Q: The target is acyl carrier protein, and the binder is an antibody Fv, with its heavy (HC) and light (LC) chains each numbered sequentially.

Target: MSRTFTLDDLKRILLEGSGAPDGADLDGDILDTEFTDIGYDSLALLETTSRVEREYGIELDESLVGDASTPRALLDAVSAHLQAQPA

Starting Fv: VH: QVQLQESGPGLVKPSQTLSLTCSFSGFSLSTTSLYVGWIRQPSGKGLEWLAHIYSGGSTYYNPSLKSRLTISKDTSKNQVSLKITSVTAADTAVYFCARGRGMFIVIDSWGQGTLVTVSS VL: DIQMTQSTSSLSASVGDRVTITCRASQSVYSFLNWYQQKPGKAVKLLIYWASNLQSGVPSRFSGSGSGTDYTLTISSLQQEDFATYFCQQAVHNRLTFGQGTKLEIK

Here is the predicted structure of the unmutated complex.
């Protein structure tokens, strides 16, 4: 199996880069909740994707990032990219 | 057929609260990744973003004005409201309601704007 | 704050001309830059989103390009209805900022 990118990985990276937004429950059901509704903004998503790129040694294009509005969408996009790239 | 219509007082006295309402049709704020927001333009000047509210209820404010702004929505009425407290002549502008989408905000529909004048 | 600068505030051109309008950001906006058209007394209209994507219903003579801090809007063959003011816009740091506008006037 290639490397995987899980919701727990995403939560860790979000907390490391941007912390928890006021009133957010990252241990709740956030998978299909819009990042903006969790309390993360565009800058937090950019920081998160930059950390993912460094940690996994990949490059994500801006349209892929721009279309990833939920944790599920981001997980799916990164996972598909990892499977298409050499480790 | 997305349409947005601004409604406002026209004239407001200094120190009062300016209240604006956006009534919209052709979409609902029950759809994910949509927002409605407010942008203003003083006469002969550029555009200044004020605030927006997402379908899930998250609000974002221009930091330079945040203490004076309140945005809210009424999803059942297809309305979004903005209040600006303690207005001055600097708040005189055309106020636009706009629909946007996504985290990297694309404003794809604008109202025609409503002029608000702050004058004693 | 990300400041958006449109170095040309006014530009004169004739129908049929190729016109290029520029926008520079004070730091990278990661191609998340939009272009709008404004005519007096009219609703503002989205032309280009995320640097190069043509909005539905916008004529193909409009195009956008750029990356990082430098972006351009191009009108390949200017039409009478294209005389307007053009604004760039970005959305980073929870703050939308707009360029000051470039007014395209008839020569």
């Amino acid at each position: 199996m290639s490397r995987t990118f899980t919701l727990d990985d995403l939560k860790r990276i979000l907390l490391e880069g941007s912390g928890a937004p006021d009133g957010a429950d990252l241990d709740g059901d956030i998978l299909d909740t819009e990042f903006t509704d969790i309390g993360y903004d565009s800058l937090a998503l950019l920081e998160t994707t930059s950390r993912v790129e460094r940690e996994y040694g990949i490059e994500l294009d801006e349209s892929l990032v721009g279309d990833a509005s939920t944790p599920r969408a981001l997980l799916d996009a990164v996972s598909a990219h990892l499977q298409a790239q050499p480790a | 057929q997305v349409q947005l219509q601004e409604s406002g007082p026209g004239l407001v006295k200094p120190s009062q609260t300016l209240s604006l309402t956006c009534s919209f049709s052709g979409f609902s704020l029950s759809t994910t990744s949509l927002y409605v927001g407010w942008i203003r333009q003083p006469s002969g000047k550029g555009l200044e973003w004020l605030a927006h509210i997402y379908s899930g209820g998250s609000t974002y404010y221009n930091p330079s004005l945040k203490s004076r702004l309140t945005i809210s929505k009424d999803t059942s009425k297809n309305q979004v409201s903005l209040k600006i407290t303690s207005v001055t002549a600097a708040d005189t502008a055309v106020y636009f309601c706009a629909r946007g989408r996504g985290m990297f905000i694309v404003i794809d529909s604008w109202g025609q704007g409503t002029l608000v004048t702050v004058s004693s | 704050d990300i400041q958006m600068t449109q170095s040309t505030s006014s530009l004169s051109a004739s129908v049929g001309d190729r016109v290029t309008i520029t926008c520079r950001a004070s730091q990278s906006v990661y191609s998340f830059l939009n272009w709008y058209q404004q005519k007096p007394g009219k609703a503002v209209k989205l032309l280009i989103y995320w640097a190069s994507n043509l909005q539905s219903g916008v004529p193909s003579r409009f195009s956008g390009s750029g990356s990082g801090t430098d972006y351009t809007l191009t009108i390949s063959s200017l039409q009478q209805e294209d005389f307007a003011t053009y604004f760039c816009q970005q959305a980073v740091h929870n703050r939308l900022t707009f360029g000051q506008g470039t007014k395209l006037e008839i020569k």

A: All structures and binding effects here come from calculation, not experiment.

Q: What does LC V92→Y do?

A: Predicted affinity decreases. The valine, in CDR-L3, rests against target L46, whereas the tyrosine mutant has no reliable binding mode. The ring may be too large for this spot.

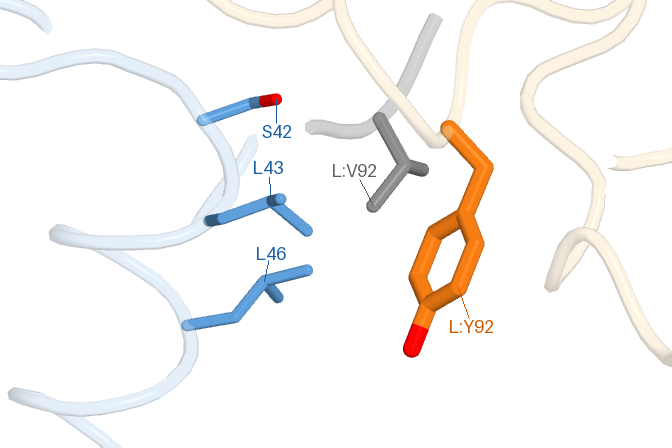
LC V92→Y near target S42, L43 and L46, with the old side chain gray, the new one orange and target residues blue. Here and below, any dashes link polar atoms that lie close in one sampled model; the text goes by what most predictions agree on, which may be fewer bonds.

Q: And HC S58→A, in CDR-H2?

A: It is favored by the calculation and becomes the parent sequence. Neither side chain touches the target consistently. LC W50 gains a contact with target S63, but the local contacts do not explain the improvement.

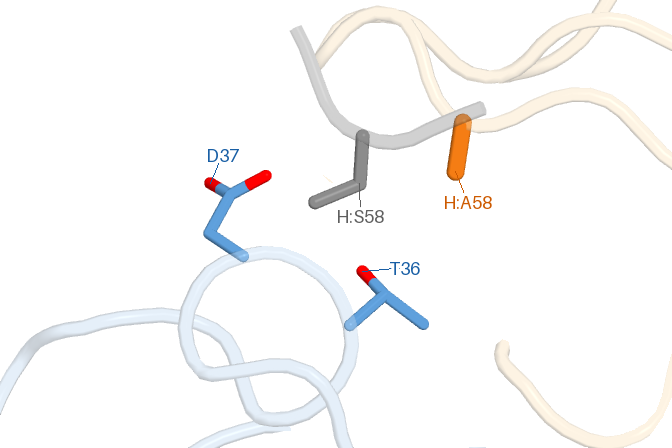
HC S58→A beside target T36 and D37.

Q: How does HC S33→R/F104→V with LC W50→Y/V92→M fare?

A: It is far inferior by the score. In the parent sequence, HC S33 hydrogen-bonds to target E34, and HC F104 nestles among target S42, L45, L46, V65 and G66. LC W50 covers target S63, G66 and D67, while the LC V92 backbone bonds to target S42. The mutant cannot be placed with confidence, and no single substitution can be blamed.

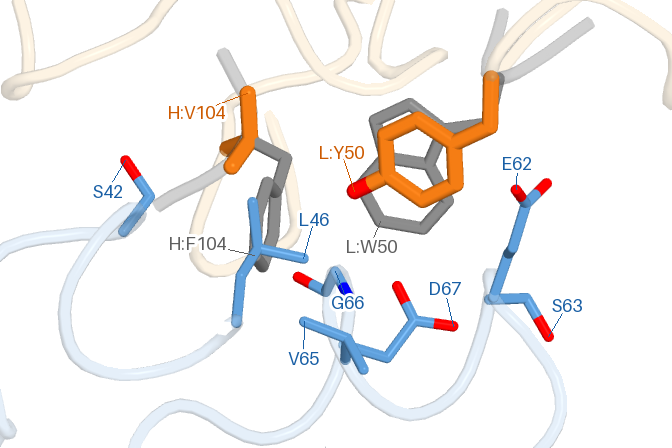
LC W50→Y and HC F104→V with target S42, L46, E62, S63 and V65 to D67.

Q: What about HC T32→I/Y60→R with LC W50→H/V92→H?

A: Predicted affinity is much lower. Beforehand, HC T32 only grazes target E34 and HC Y60 has no lasting contact, while both LC residues engage the target. That makes the histidines plausible suspects, but no dependable complex emerges to check this against.

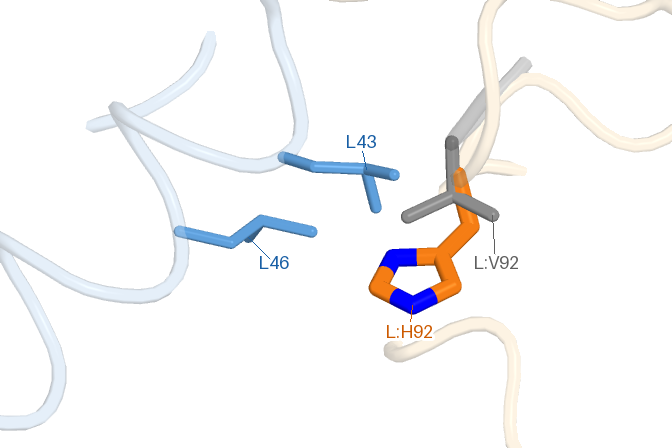
LC V92→H, overlaid on the parent pose, near target L43 and L46.

Q: What happens with LC F32→N alone?

A: The modelled interface deteriorates sharply. This CDR-L1 phenylalanine lies against target L46, E62 and V65, and with asparagine no convincing bound arrangement is found. A small polar amide probably cannot replace the ring's broad nonpolar face.

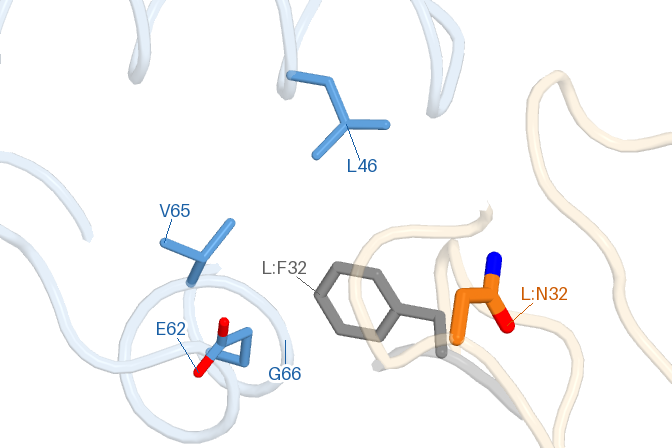
LC F32→N, overlaid on the parent pose, with target L46, E62, V65 and G66.

Q: And HC Y54→E/F104→S?

A: The pair is strongly disfavored by the calculation. It removes the ring lying on target T36 and the ring set against target L45, L46 and V65, leaving the binding mode unresolved. Lost hydrophobic packing is a likely cause, though the two effects cannot be separated.

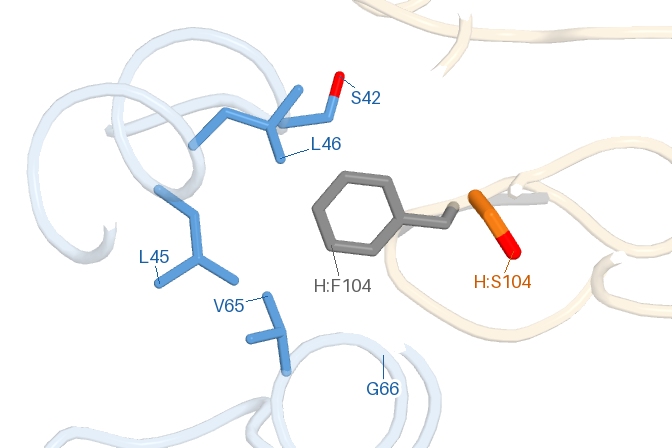
HC F104→S, overlaid on the parent pose, among target S42, L45, L46, V65 and G66.

Q: What comes of HC Y60→A/F104→W with LC N94→S?

A: Predicted affinity decreases greatly. HC Y60 has no stable contact to lose, and LC N94 merely brushes target D41 and S42. Tryptophan may therefore be too bulky for the HC F104 site, but this mutant does not isolate it and yields no trustworthy pose.

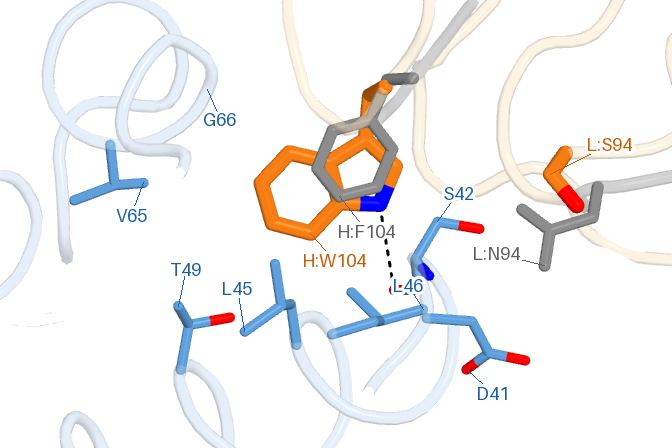
HC F104→W and LC N94→S with target D41, S42, L45, L46, T49, V65 and G66.

Q: How about HC S33→G/Y60→F with LC N94→Q?

A: The modelled interface improves, and all three substitutions enter the parent sequence. HC G33 keeps a hydrogen bond to target E34, using its backbone, and HC F60 meets target T36. LC Q94, a methylene longer than asparagine, settles against target D41 and S42 and bonds to the latter's backbone.

Elsewhere, HC S55 and the HC G56 backbone gain bonds to target E34, and HC A58 reaches target T36, although HC F104 loses target V65. The credit belongs to the set.

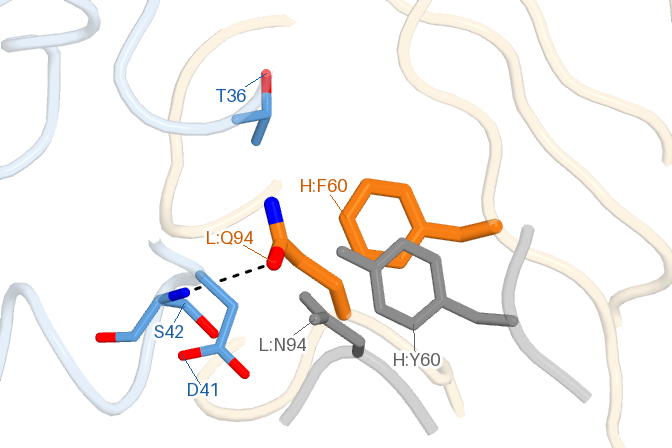
LC N94→Q and HC Y60→F beside target T36, D41 and S42.

Q: What does HC G56→N with LC F32→I give?

A: A much lower predicted affinity. In the parent sequence, the glycine backbone bonds to target E34 and the phenylalanine leans on target E62, while the mutant has no well-defined placement. Asparagine could strain a loop that needs glycine, or branched isoleucine could be a poor stand-in for a flat ring.

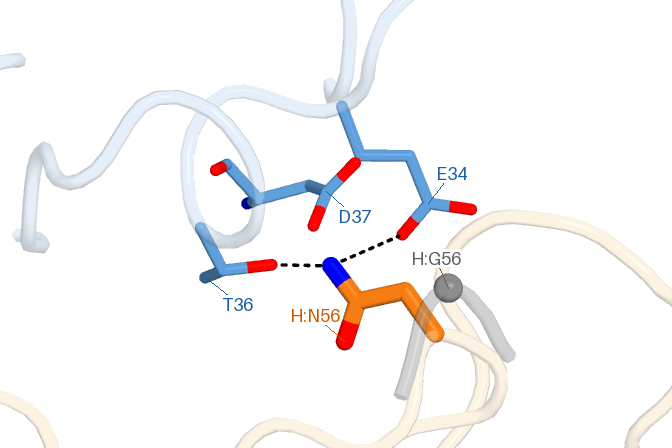
HC G56→N near target E34, T36 and D37.

Q: And HC A58→R with LC Y30→H?

A: Predicted affinity increases, making this the parent sequence. Where alanine simply touches target T36, arginine also hydrogen-bonds to the backbone of target T36 and Y40, a role suited to its long reach and donor groups. LC H30 retains the tyrosine's contact with target L46.

HC Y35 gains a bond to target T36, HC Y54 meets target D37, and HC F104 recovers target V65. The bonds from HC S55 and G56 to target E34 disappear, as does a salt bridge between HC R101 and target D67. The new arginine plausibly helps, but it is not tested alone.

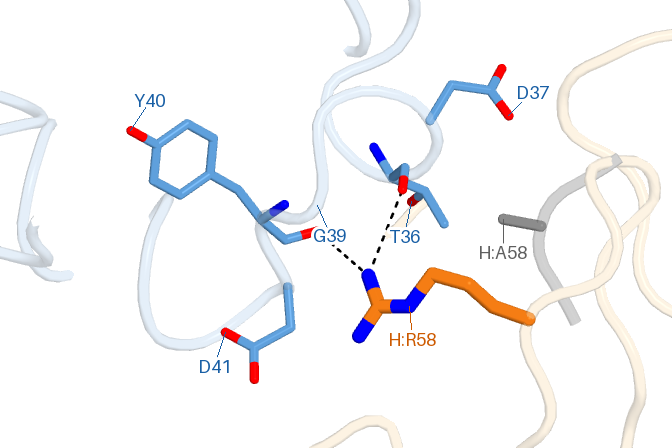
HC A58→R with target T36, D37, G39, Y40 and D41.

Q: Where does HC Y35→V/F60→Y/M103→A with LC H93→S stand?

A: It is superior by the score and is carried forward, despite thinner contacts at most of these sites. HC V35 gives up the bond to target T36. HC M103 presses on target F35, D41 and L45, whereas alanine only skims target T36, S42 and L45. LC S93 trades contact with target L43 for a light touch on S42, and the restored HC Y60 just reaches target D41.

New hydrogen bonds link the HC G56 backbone to target D37, HC R58 to the target I38 backbone, and LC Q94 to target S42. Meanwhile, HC R58 loses its target Y40 bond and T36 packing, and HC Y54 leaves target D37. Smaller side chains may let neighboring residues settle better.

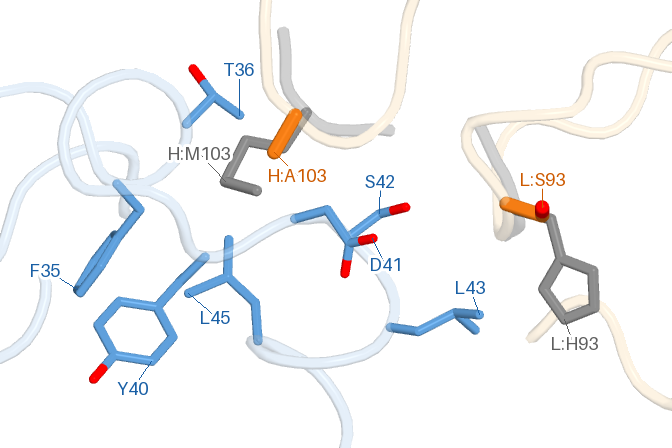
HC M103→A and LC H93→S near target F35, T36, D41, S42, L43 and L45.

Q: What is the effect of LC Q94→E?

A: Predicted affinity is lower. Glutamate still touches target D41 but loses the hydrogen bond to target S42, and LC W50 parts from target D67. The shapes are similar, so the likely trouble is replacing an amide donor with a negative charge beside an aspartate.

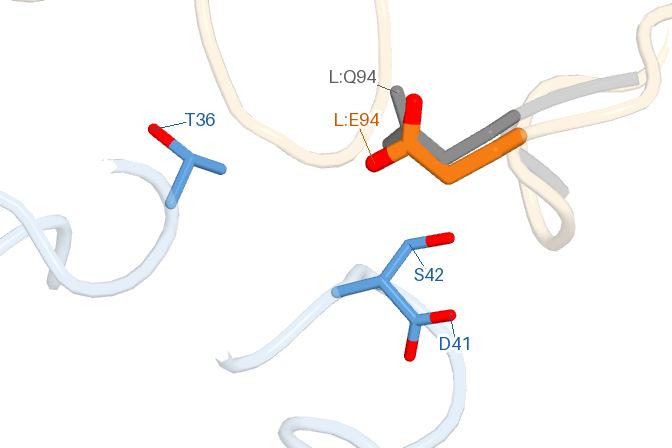
LC Q94→E beside target T36, D41 and S42.

Q: And HC G33→R, in CDR-H1?

A: The calculation disfavors it. Glycine hardly meets target E34, while arginine lies against both E34 and S69 of the target. However, the HC G56 backbone bond to target D37 is lost, suggesting that added bulk displaces the neighboring loop.

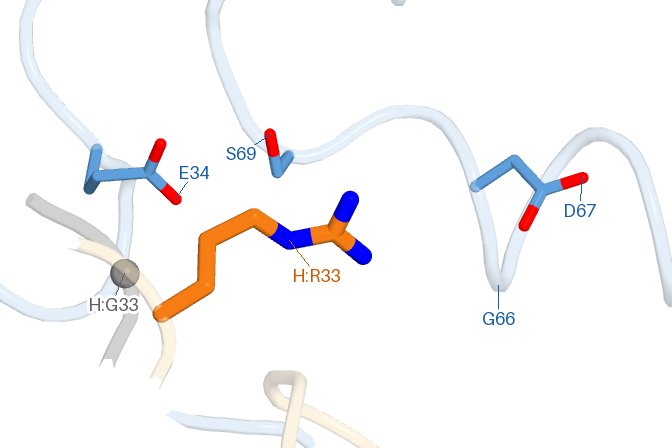
HC G33→R with target E34, G66, D67 and S69.

Q: What about HC F104→I by itself?

A: The modelled interface deteriorates severely. The CDR-H3 phenylalanine spans target S42, L45, L46, V65 and G66, and isoleucine gives no credible complex. Hydrophobicity alone seems insufficient without the ring's reach and flat shape.

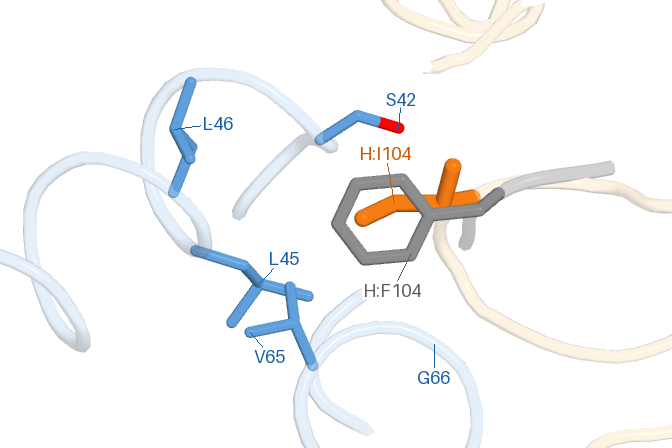
HC F104→I among target S42, L45, L46, V65 and G66.

Q: How does HC G33→I compare with the parent sequence?

A: It is far inferior by the score. Like arginine, it contacts target E34 and S69 and costs the bond from HC G56 to target D37. HC T32 also loses target E34, and HC R58 its bond to target I38, although LC S93 picks up target L43. Branching close to the backbone may be harder to accommodate than a flexible chain.

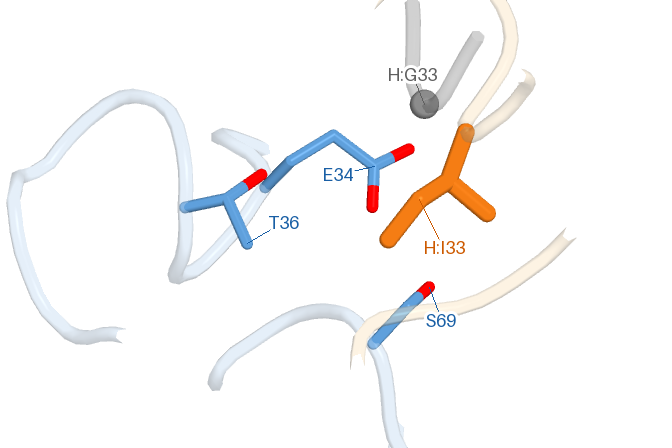
HC G33→I near target E34, T36 and S69.

Q: And HC A103→G/F104→M with LC S93→G?

A: Predicted affinity decreases steeply. HC A103 and LC S93 make only glancing contacts, so losing the extensively packed HC F104 ring is the likeliest cause. The glycines may also loosen the loops, and the mutant's placement is too uncertain to tell.

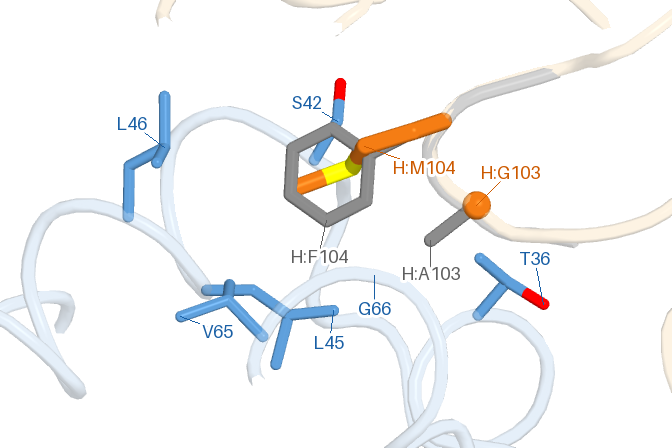
HC A103→G/F104→M, overlaid on the parent pose, with target T36, S42, L45, L46, V65 and G66.

Q: Which design is best overall?

A: The one carrying HC S33→G/Y35→V/S58→R/M103→A and LC Y30→H/H93→S/N94→Q relative to the start. Its predicted affinity is far higher, and its interface is modelled with confidence.

Final Fv: VH: QVQLQESGPGLVKPSQTLSLTCSFSGFSLSTTGLVVGWIRQPSGKGLEWLAHIYSGGRTYYNPSLKSRLTISKDTSKNQVSLKITSVTAADTAVYFCARGRGAFIVIDSWGQGTLVTVSS VL: DIQMTQSTSSLSASVGDRVTITCRASQSVHSFLNWYQQKPGKAVKLLIYWASNLQSGVPSRFSGSGSGTDYTLTISSLQQEDFATYFCQQAVSQRLTFGQGTKLEIK

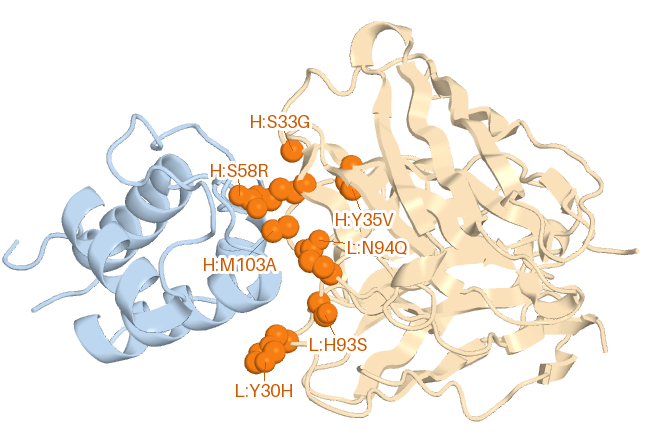
The whole final complex, with the target pale blue, the binder pale orange and side chains that differ from the start as orange spheres.

Q: What does this target want from a binder?

A: The predictions favor an aromatic core, with HC F104 against target L45, L46, V65 and G66, and LC F32 against target E62, V65 and G66. Single substitutions support both rings. LC W50 and H30 flank them, though neither is tested alone.

Around that core, they favor hydrogen-bonding partners: neutral LC Q94 for target S42, HC R58 for the backbone of target T36 and I38, and the HC G56 backbone for target D37. Compact residues suit HC 33 and LC 92 and, as part of a group, HC 35, HC 103 and LC 93.

They disfavor replacing either core phenylalanine, putting negative charge beside target D41, and adding bulk at LC 92 or HC 33. At HC 33, extra local contact comes with lost hydrogen bonding nearby and lower predicted affinity.